A histidine near the end of a helix is the landmark of this site. It is flanked by a phenylalanine and by acidic residues, and it lies beside an exposed strand that carries two arginines. The target is a SWIM zinc finger family protein from Actinomycetes, and the binder is a single chain of 92 residues. All structures and binding effects described here came from computation; none was measured.

Target sequence: MAVAFTAGDLRELAGDAGFERGERCVAAVSELRLRDGELRAVVSGTEPYRVWLDVRTLDGDCECPHADEGAFCKHLVAVGLTELGDRNAHFAQDEGDGAAPEDEAALEEDLESLYGYLSDLPRSTLVDLLLDAAEEDAWLRDRLLDRESRGLREYR
Starting binder sequence: SKLLIDVSIPFLDKGGNEYILLRVLVDESDSEEEILRKILAKIRNAMKDEPGAKNILLVLQKAGGRPVQVRAANAKEIESAARRGLRRLMRQ

Modelled complex:
């Protein structure tokens, strides 16, 4: 996603002092949703303030008294900085998990092929394969143990 | 004593350009199961307007850690995906 604004843009709107206060508020941004170029957030404090900010125009509003007077408040700065800081988290270093549709089609083909192969294997071979995989993959092992526990309770 | 866990939910049909970010405050003394319950409560509330969501990507991160990505095929799979993600996150 192309960056629509910069930290400098926020500083221009809020002034240096307002920007610096906003930097100290970033951790208080408790919820944030970006949709259709609009950020909607909750900034926690003595009381929560709902915040709205258009990423293209930097037109925004906040429920705090400072914004009620027409100022670009520290909460608006904090929300804008949260978007800028979280942009890299949205582009996780392992991009394979955000797969494009063709990557999903390739996976589906592989799984269909494996289904055919695995379906013809003896039960004991399947168990051995699962145990080998669980030995190497702690998340698989933990999930299987959880299912074992739940299956006994749910079945009985 | 407090730990912030970020949960980001990018909308894959928008290329990740639209998203939800949730910051979940937990105690370091909380069990993984209690942390999971807090995370799930936040996700369910945030996703209540998305009842037909498919191919849900959850990105979990804590301070100083690497992001952890897990996928749920639909809303019913969110709990198992979040459990996998949280386990990986806490083992960093």
């Amino acid at each position: 996603m192309a960056v629509a604004f910069t930290a400098g843009d926020l500083r221009e709107l809020a002034g240096d002092a307002g920007f610096e206060r906003g930097e100290r508020c970033v951790a208080a941004v408790s919820e944030l949703r970006l949709r259709d170029g609009e950020l909607r957030a909750v900034v926690s404090g003595t009381e929560p303030y709902r915040v709205w900010l258009d990423v293209r125009t930097l037109d925004g509003d906040c429920e705090c008294p400072h914004a009620d007077e027409g100022a670009f408040c520290k909460h608006l700065v904090a929300v804008g900085l949260t978007e800028l800081g979280d942009r890299n988290a949205h582009f996780a270093q392992d991009e394979g998990d955000g797969a494009a549709p063709e990557d999903e089609a390739a996976l589906e083909e592989d799984l269909e092929s494996l289904y055919g192969y695995l379906s013809d294997l003896p039960r004991s071979t399947l168990v051995d394969l699962l145990l080998d995989a669980a030995e190497e993959d702690a998340w698989l092992r933990d999930r299987l143990l959880d299912r074992e526990s739940r299956g006994l309770r749910e079945y009985r | 004593s407090k730990l912030l866990i970020d949960v980001s939910i990018p909308f894959l049909d928008k290329g990740g350009n639209e998203y939800i970010l949730l910051r979940v405050l937990v105690d370091e003394s909380d069990s993984e199961e209690e942390i999971l319950r807090k995370i799930l409560a936040k996700i369910r509330n945030a996703m209540k307007d998305e009842p037909g969501a498919k191919n849900i990507l959850l990105v979990l991160q804590k301070a100083g850690g690497r992001p952890v990505q897990v996928r749920a095929a639909n809303a019913k799979e969110i709990e198992s995906a979040a459990r996998r993600g949280l386990r990986r996150l806490m083992r960093q």

The histidine is His90 of the target, and the arginines are Arg33 and Arg35. In the starting design, binder strand 2 (residues 19 to 23) lay along the target strand and paired with it, backbone to backbone, at Leu34, Leu32 and Ser30. The binder's Tyr19 also packed on His90, and its acidic Glu18 and Glu50 formed salt bridges with the target's arginines. This was the first working design. Each trial below changed the working design of its moment.

The first trial combined Phe11 to Tyr, Gln69 to Phe and Glu77 to Lys. Phe11, on strand 1, had only brushed Arg33 and Arg35; Gln69, on strand 4, had grazed Asp94; Glu77, on helix 2, had touched nothing steadily. Relative to the working design, the three mutations made the predicted interaction neither clearly stronger nor weaker, so they were not carried forward. In the model, Tyr11 hydrogen-bonded to Arg33 and packed on Arg35, while Phe69 packed on Phe91. The binder also shifted, which may have offset these gains.

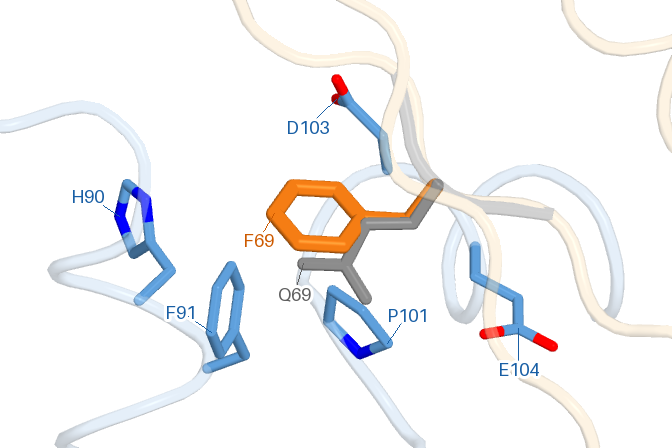
Binder Gln69 (gray) and its replacement Phe (orange) near target residues His90, Phe91 and Glu104 (blue). These views use one predicted model apiece and draw its polar contacts as dashes; some don't hold up in repeat predictions, and the text doesn't count them.

The second trial paired Leu21 to Gln with Leu22 to Arg, both on strand 2. Leu21 had paired through its backbone with Leu32, and Leu22 had packed on Glu31. With both mutations, the binder was predicted to hold the target less firmly, and the working design stayed as it was. No reliable pose emerged for the variant, so its contacts cannot explain the result.

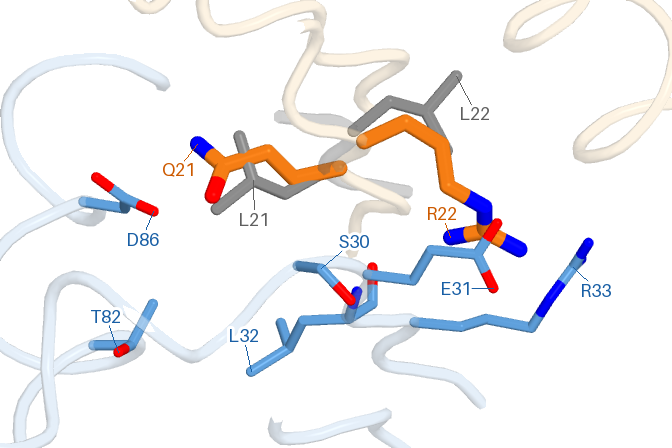
Leu21 to Gln and Leu22 to Arg on the binder, with target residues Glu31, Leu32 and Asp86.

The third trial brought together Phe11 to Met, Leu21 to Val and Arg88 to Val. Phe11 and Leu21 had the contacts already described; Arg88, on helix 2, had no steady partner. The triple variant was predicted to engage the target less strongly than the working design did, and it was set aside. Its placement was again uncertain, and nothing separates the effects of the three mutations.

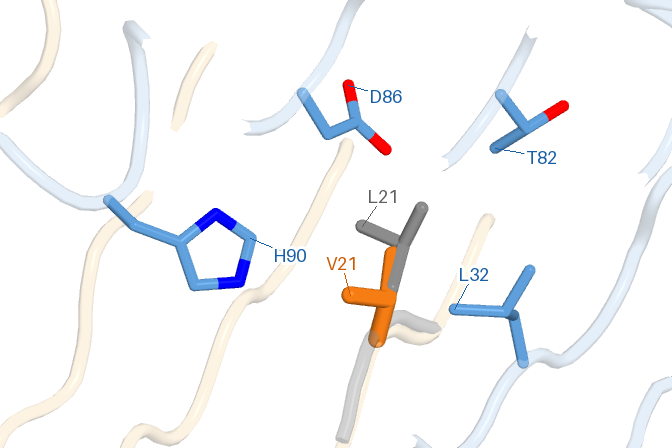
Leu21 to Val on the binder, beside target residues Leu32, Asp86 and His90.

In the fourth trial, Ser8 became Asn, Pro10 became Trp and Gly16 became Asp. Ser8, on strand 1, and Gly16, in the following loop, had each lightly touched His90; Pro10 had made no steady contact. Benchmarked against the working design, the variant ranked far higher for predicted binding and became the new working design. Asn8 hydrogen-bonded to Asp86, Trp10 packed on His90, and Asp16 packed on Phe91 while its backbone hydrogen-bonded to Arg87. The pose shifted, and Glu18 lost its hydrogen bond to the backbone of Asp36. A likely contributor was the broad aromatic surface that Trp offered His90, though the three mutations were not tested apart.

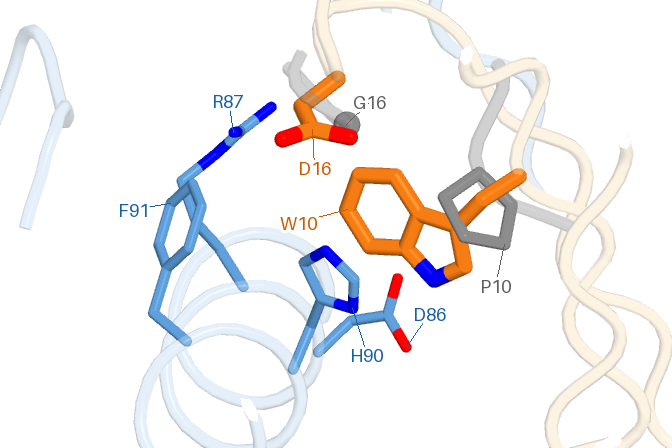
Pro10 to Trp and Gly16 to Asp on the binder, with target residues Asp86, Arg87, His90 and Phe91.

The fifth trial introduced Asp16 to Glu, Leu22 to Glu and Gln69 to Glu. Asp16 had the contacts just gained, Leu22 packed on Glu31, and Gln69 packed on the target's Gln93. Predicted binding deteriorated, and the mutations were dropped. Glu16 kept its predecessor's contacts and Glu69 gained a hydrogen bond to His90, but Glu22 only grazed Glu31. Placing one acid near another is a plausible part of the cost.

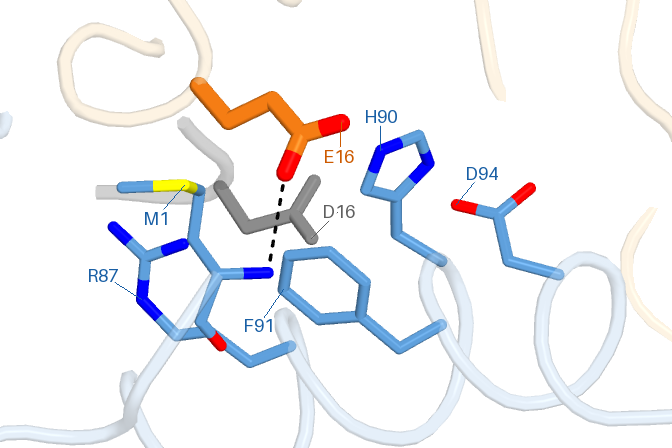
Asp16 to Glu on the binder, with target residues Arg87, His90 and Phe91.

The sixth trial joined Asp16 to Gly with two helix 2 mutations, Glu77 to Asp and Arg91 to His. Asp16 still held Arg87 and Phe91; the two helix residues had no steady target contact. The swap was predicted to leave the binder a weaker one, so the working design was retained. Gly16 had no steady contact, and the new helix residues made none either. The loss of the Asp side chain probably mattered, although the pose moved as well.

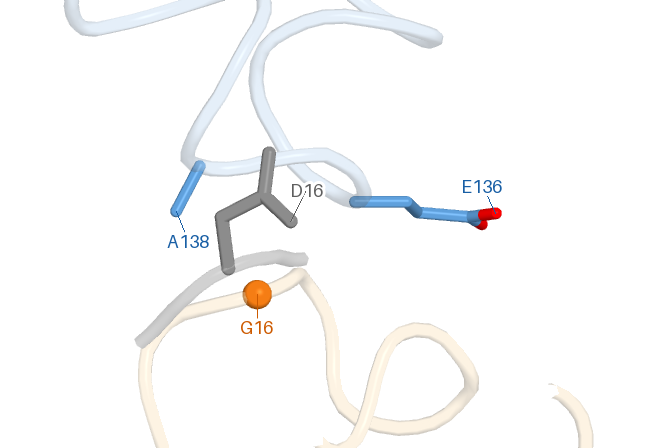
Asp16 to Gly on the binder, with target residues Glu136 and Ala138 drawn.

The seventh trial made Leu4 to Val, Leu21 to Val and, on the binder, Arg87 to His. Leu4, on strand 1, had skimmed Ala27; Leu21 paired with Leu32; the binder's Arg87, on helix 2, touched nothing steadily. Relative to the working design, these mutations made the predicted interaction much weaker, and they were discarded. The model gave no dependable pose, so the size of the fall remained unexplained.

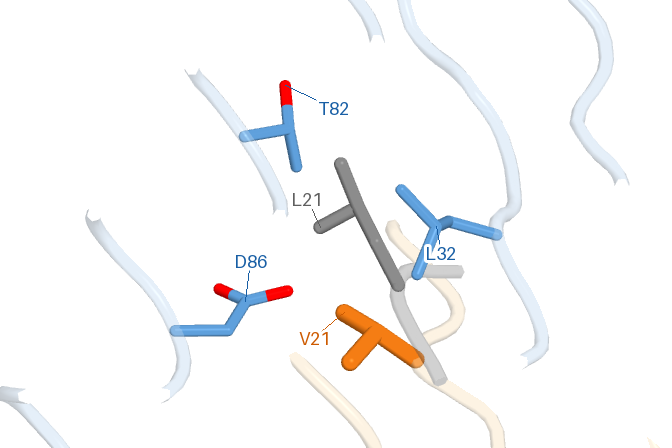
Leu21 to Val on the binder, beside target residues Leu32, Thr82 and Asp86.

The eighth trial changed Asn17 to Asp and Leu21 to Gln. Asn17, in the loop before strand 2, had only glancing contact with Leu34 and Arg87 of the target, while Leu21 kept its backbone pairing with Leu32. With this pair, the binder was predicted to hold the target far less firmly, and neither mutation was kept. The pose was not trustworthy, and the earlier contacts offer no clear reason for so large a drop.

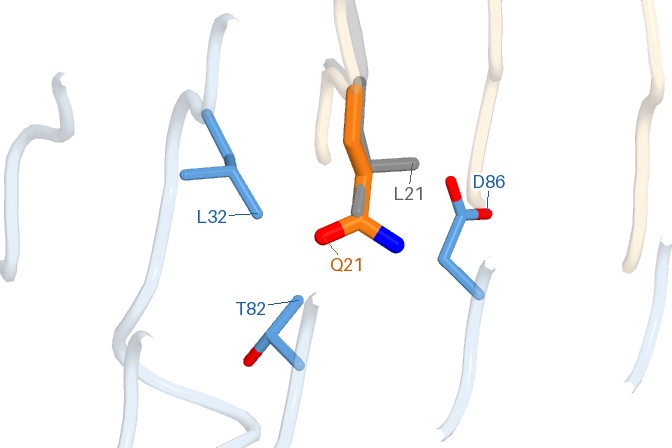
Leu21 to Gln on the binder, with target residues Leu32, Thr82 and Asp86.

The ninth trial combined Leu21 to Ala with Arg66 to Trp and Ala73 to Gly. Leu21 was paired with Leu32; the other two, both in loops, had no steady contact. The variant was predicted to engage the target less strongly than the working design did, and it went no further. Ala21 kept the backbone pairing and packed on Leu32, and Trp10 and Tyr19 gained contacts with Asp86. Arg23, however, lost its pairing with Ser30. These mixed changes do not settle the cause.

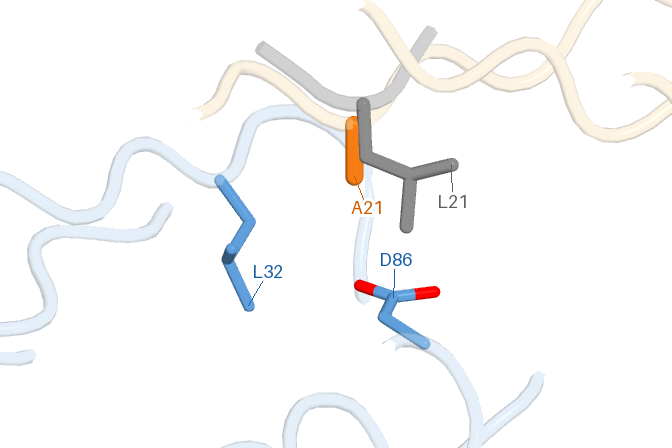
Leu21 to Ala on the binder, with target residues Leu32 and Asp86.

The tenth trial set Leu21 to Gln beside Leu57 to Lys. Leu21 had its usual pairing with Leu32, and Leu57, on strand 3, barely reached His90. Benchmarked against the working design, the double variant ranked higher for predicted binding and replaced it. Gln21 kept the pairing, packed on Leu32 and hydrogen-bonded to Asp86; Lys57 packed on His90 and hydrogen-bonded to both its side chain and its backbone. Arg23 again lost its pairing with Ser30, so that loss alone did not decide the outcome. The new polar side chains probably helped by forming hydrogen bonds that leucine cannot.

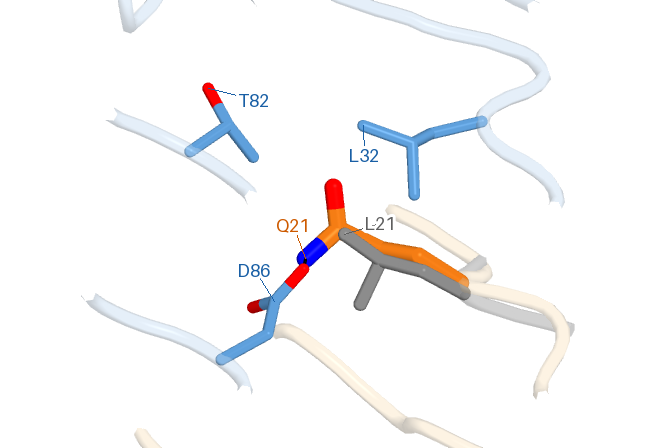
Leu21 to Gln on the binder, with target residues Leu32, Thr82 and Asp86.

The eleventh trial mutated Gln69 to Asn and Ala75 to Val. In the updated design, the side chain of Gln69 hydrogen-bonded to the backbone of Ala89, His90 and Ala92; Ala75, on helix 2, had no steady contact. Predicted binding deteriorated severely, and the working design persisted. No firm pose was obtained. Asn is shorter than Gln and may not have reached the same partners, but Val75 could also have contributed.

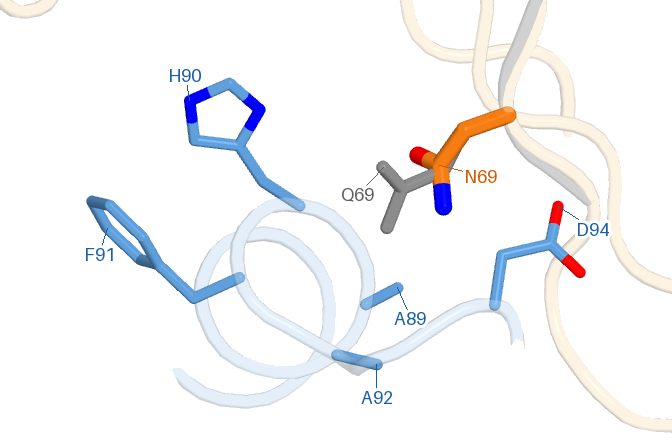
Gln69 to Asn on the binder, with target residues Ala89, His90, Ala92 and Asp94.

The twelfth trial took Asp16 to Ile and Arg88 to Tyr. Asp16 now also hydrogen-bonded to His90, besides its contacts with Arg87 and Phe91, and the binder's Arg88 formed a salt bridge with Asp94. Swapping in both was predicted to leave a far weaker binder, and the change was rejected. The new pose was unreliable, but neither replacement carries the charge of the residue it displaced, a likely handicap here.

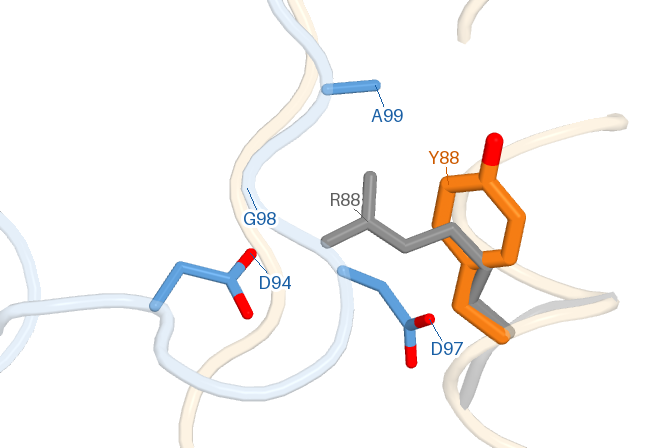
Arg88 to Tyr on the binder, with target residues Asp94, Asp97 and Gly98.

The thirteenth trial changed Val59 to Ala and Arg71 to Glu. Val59, on strand 3, packed on Ala89, whereas Arg71, on strand 4, had no steady target contact. Relative to the working design, the pair made the predicted interaction much weaker, and it was not adopted. Ala59 lost the contact with Ala89, probably because it is smaller, while Glu71 made none. The fall was larger than that one lost contact readily explains.

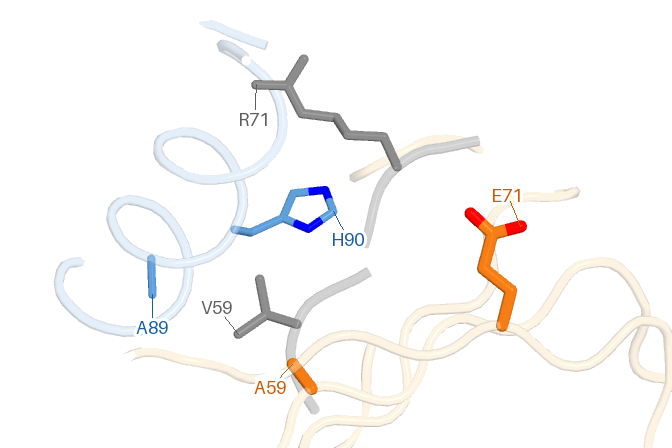
Val59 to Ala and Arg71 to Glu on the binder, with target residues Ala89 and His90.

The fourteenth trial put Met at Gln21, Arg at Leu22 and Met at Gln61. Gln21 had its pairing with Leu32 and its hydrogen bond to Asp86; Leu22 had lost steady contact; Gln61, on strand 3, only grazed Ala89. With the three mutations, the binder was predicted to hold the target more firmly, and they entered the working design. Met21 gave up the hydrogen bond but packed on Val29 and Leu32, Arg22 packed on Glu31, and Met61 packed on Ala89. Opposite charges at Arg22 and Glu31 probably helped, though the share of each mutation is unknown.

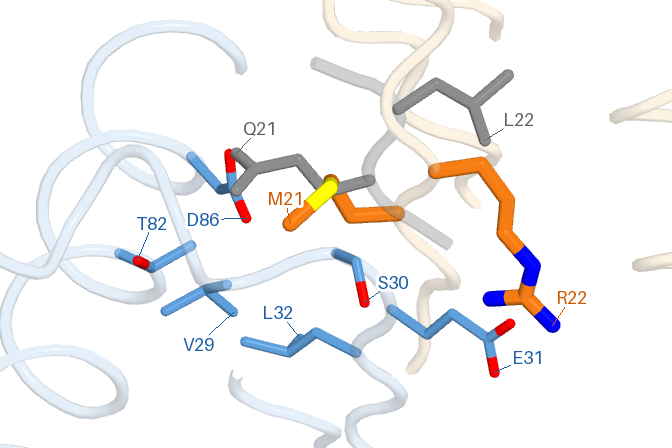
Gln21 to Met and Leu22 to Arg on the binder, with target residues Val29, Glu31, Leu32 and Asp86.

The fifteenth trial grouped Asn17 to Thr, Tyr19 to Phe and Gln69 to Glu. Asn17 made slight contacts around Arg35. Tyr19 packed against Leu32, Leu34, Glu83 and Asp86, hydrogen-bonded to Asp86 and paired with Leu34. Gln69 kept its hydrogen bonds and also packed on Asp94. The variant was predicted to engage the target far less strongly than the working design did, and it was abandoned. No secure pose was found, but Phe lacks the hydroxyl that Tyr could use to bond with Asp86, a possible part of the loss.

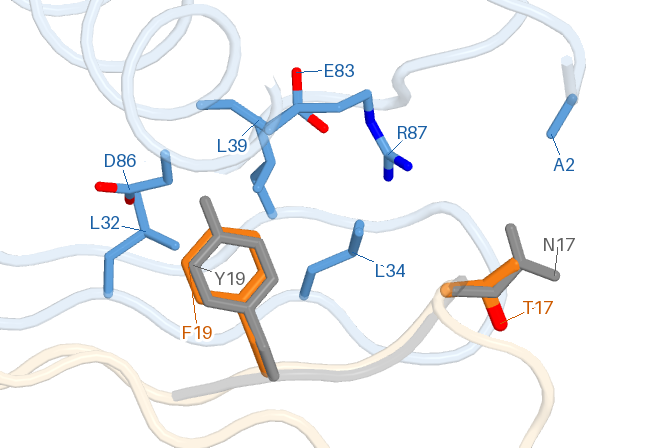
Tyr19 to Phe and Asn17 to Thr on the binder, with target residues Leu34, Glu83 and Asp86.

The sixteenth trial made Ile20 to Thr, Arg22 to Lys and Gln69 to Glu. Ile20 packed on Arg33, Arg22 packed on Glu31, and Gln69 held the helix end as before. Benchmarked against the working design, the variant ranked far lower for predicted binding and was turned down. The model placed it without confidence. Glu69 would have brought a negative charge close to Asp94, a plausible penalty, but the other two mutations cannot be excluded.

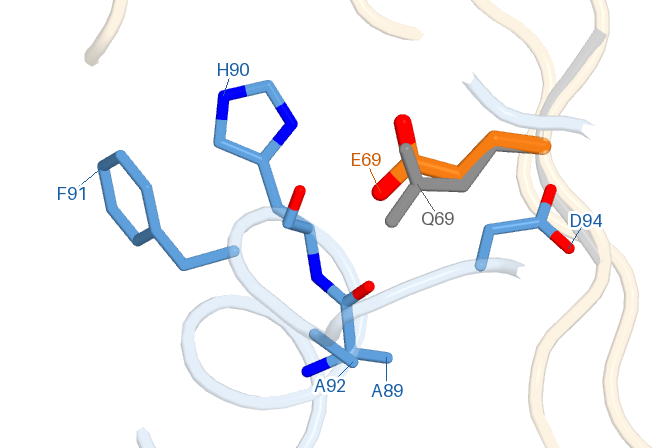
Gln69 to Glu on the binder, with target residues Ala89, His90, Ala92 and Asp94.

The seventeenth trial replaced Trp10 with Ser, Tyr19 with Arg and Glu50 with Pro. Trp10 packed on Arg87 and His90, Tyr19 had the contacts listed above, and Glu50 bridged Arg33 and Arg35. Predicted binding deteriorated sharply, and the previous design was kept. Ser10 hardly met His90, and Pro50 met nothing steadily. Arg19 formed a salt bridge with Glu83, yet the pose shifted and Asp16 lost its contacts with Arg87 and His90. Removing the acid that faced two arginines was probably one of several costs.

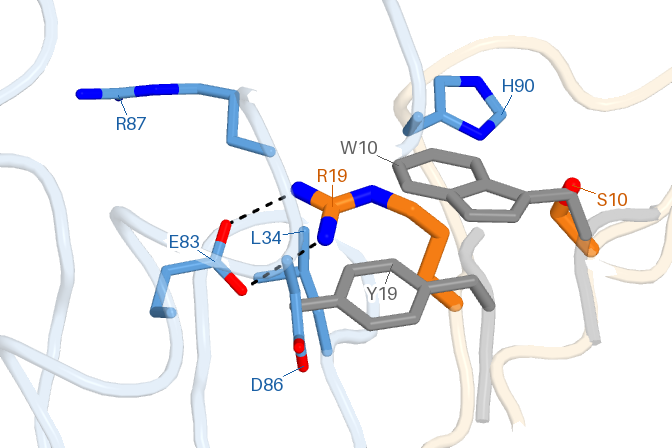
Tyr19 to Arg and Trp10 to Ser on the binder, with target residues Glu83, Asp86, Arg87 and His90.

The eighteenth trial combined Leu12 to Met, Glu32 to Arg and Ser80 to Leu. Leu12, in a loop, skimmed His90; Glu32, on helix 1, and Ser80, on helix 2, had no steady contact. The swap was predicted to leave the binder about equally good, so it was not carried forward. Met12 packed on His90, Leu80 packed on Glu112, and the binder's Arg87 formed a salt bridge with Glu108. The binder's Arg84 lost its salt bridge with Glu104, so gains and losses may have balanced.

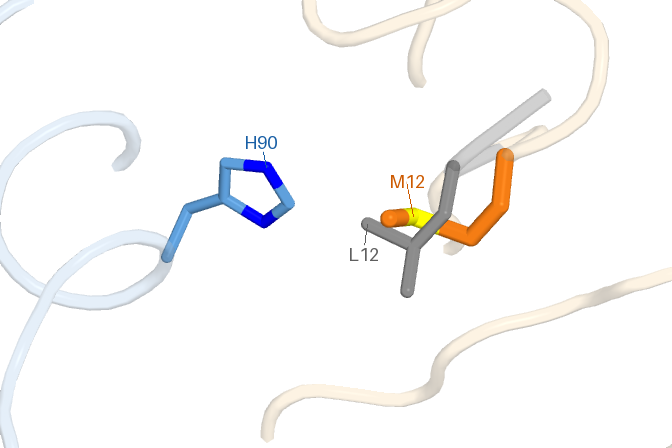
Leu12 to Met on the binder, with target residue His90.

The best design overall was therefore the one reached in the fourteenth trial, predicted to bind far better than the starting design.

Final binder sequence: SKLLIDVNIWFLDKGDNEYIMRRVLVDESDSEEEILRKILAKIRNAMKDEPGAKNIKLVLMKAGGRPVQVRAANAKEIESAARRGLRRLMRQ

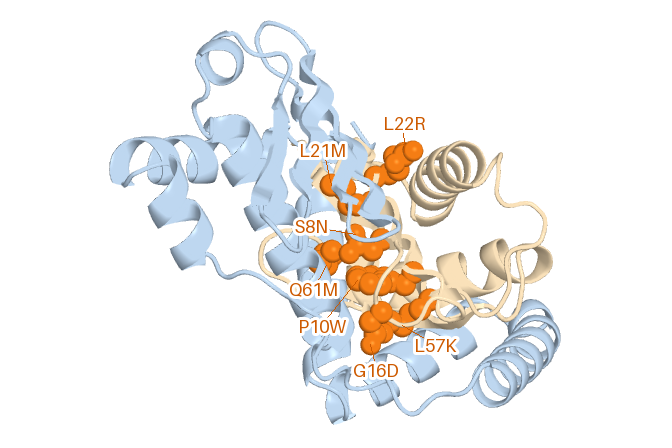
The whole final complex, with the target in pale blue, the binder in pale orange and the side chains that differ from the start as orange spheres.

What the predictions favored was a binder that paired its strand 2 with the target strand and closed around His90. Near that histidine, they favored an aromatic Trp at position 10, an Asp at 16 and a Lys at 57. Gly, Glu and Ile at 16 all appeared in weaker variants, though always with other mutations. Tyr19 served the neighboring acids and leucines; Phe and Arg there also came only in losing combinations.

Along the strand, position 21 accepted Gln in one improved design and Met in the next, while Val and Ala appeared only in weaker ones. Gln also failed in other company, so context mattered. Position 22 faced Glu31, where a positive Arg was favored in the final setting and a Glu looked unsuitable. Acids at 18 and 50 suited Arg33 and Arg35. At the helix end, Val59 and Met61 offered modest nonpolar contact to Ala89.

Gln69 deserves care once it holds the backbone around His90: Asn and Glu replaced it only in variants predicted to be much weaker, and Glu adds negative charge near Asp94. The binder's Arg88 suited that same acid. The main things to avoid were acids facing Glu31 or Asp94, and the loss of charged or aromatic side chains already engaged with the site. Because most mutations were tried in groups, these remain predicted preferences, not isolated effects.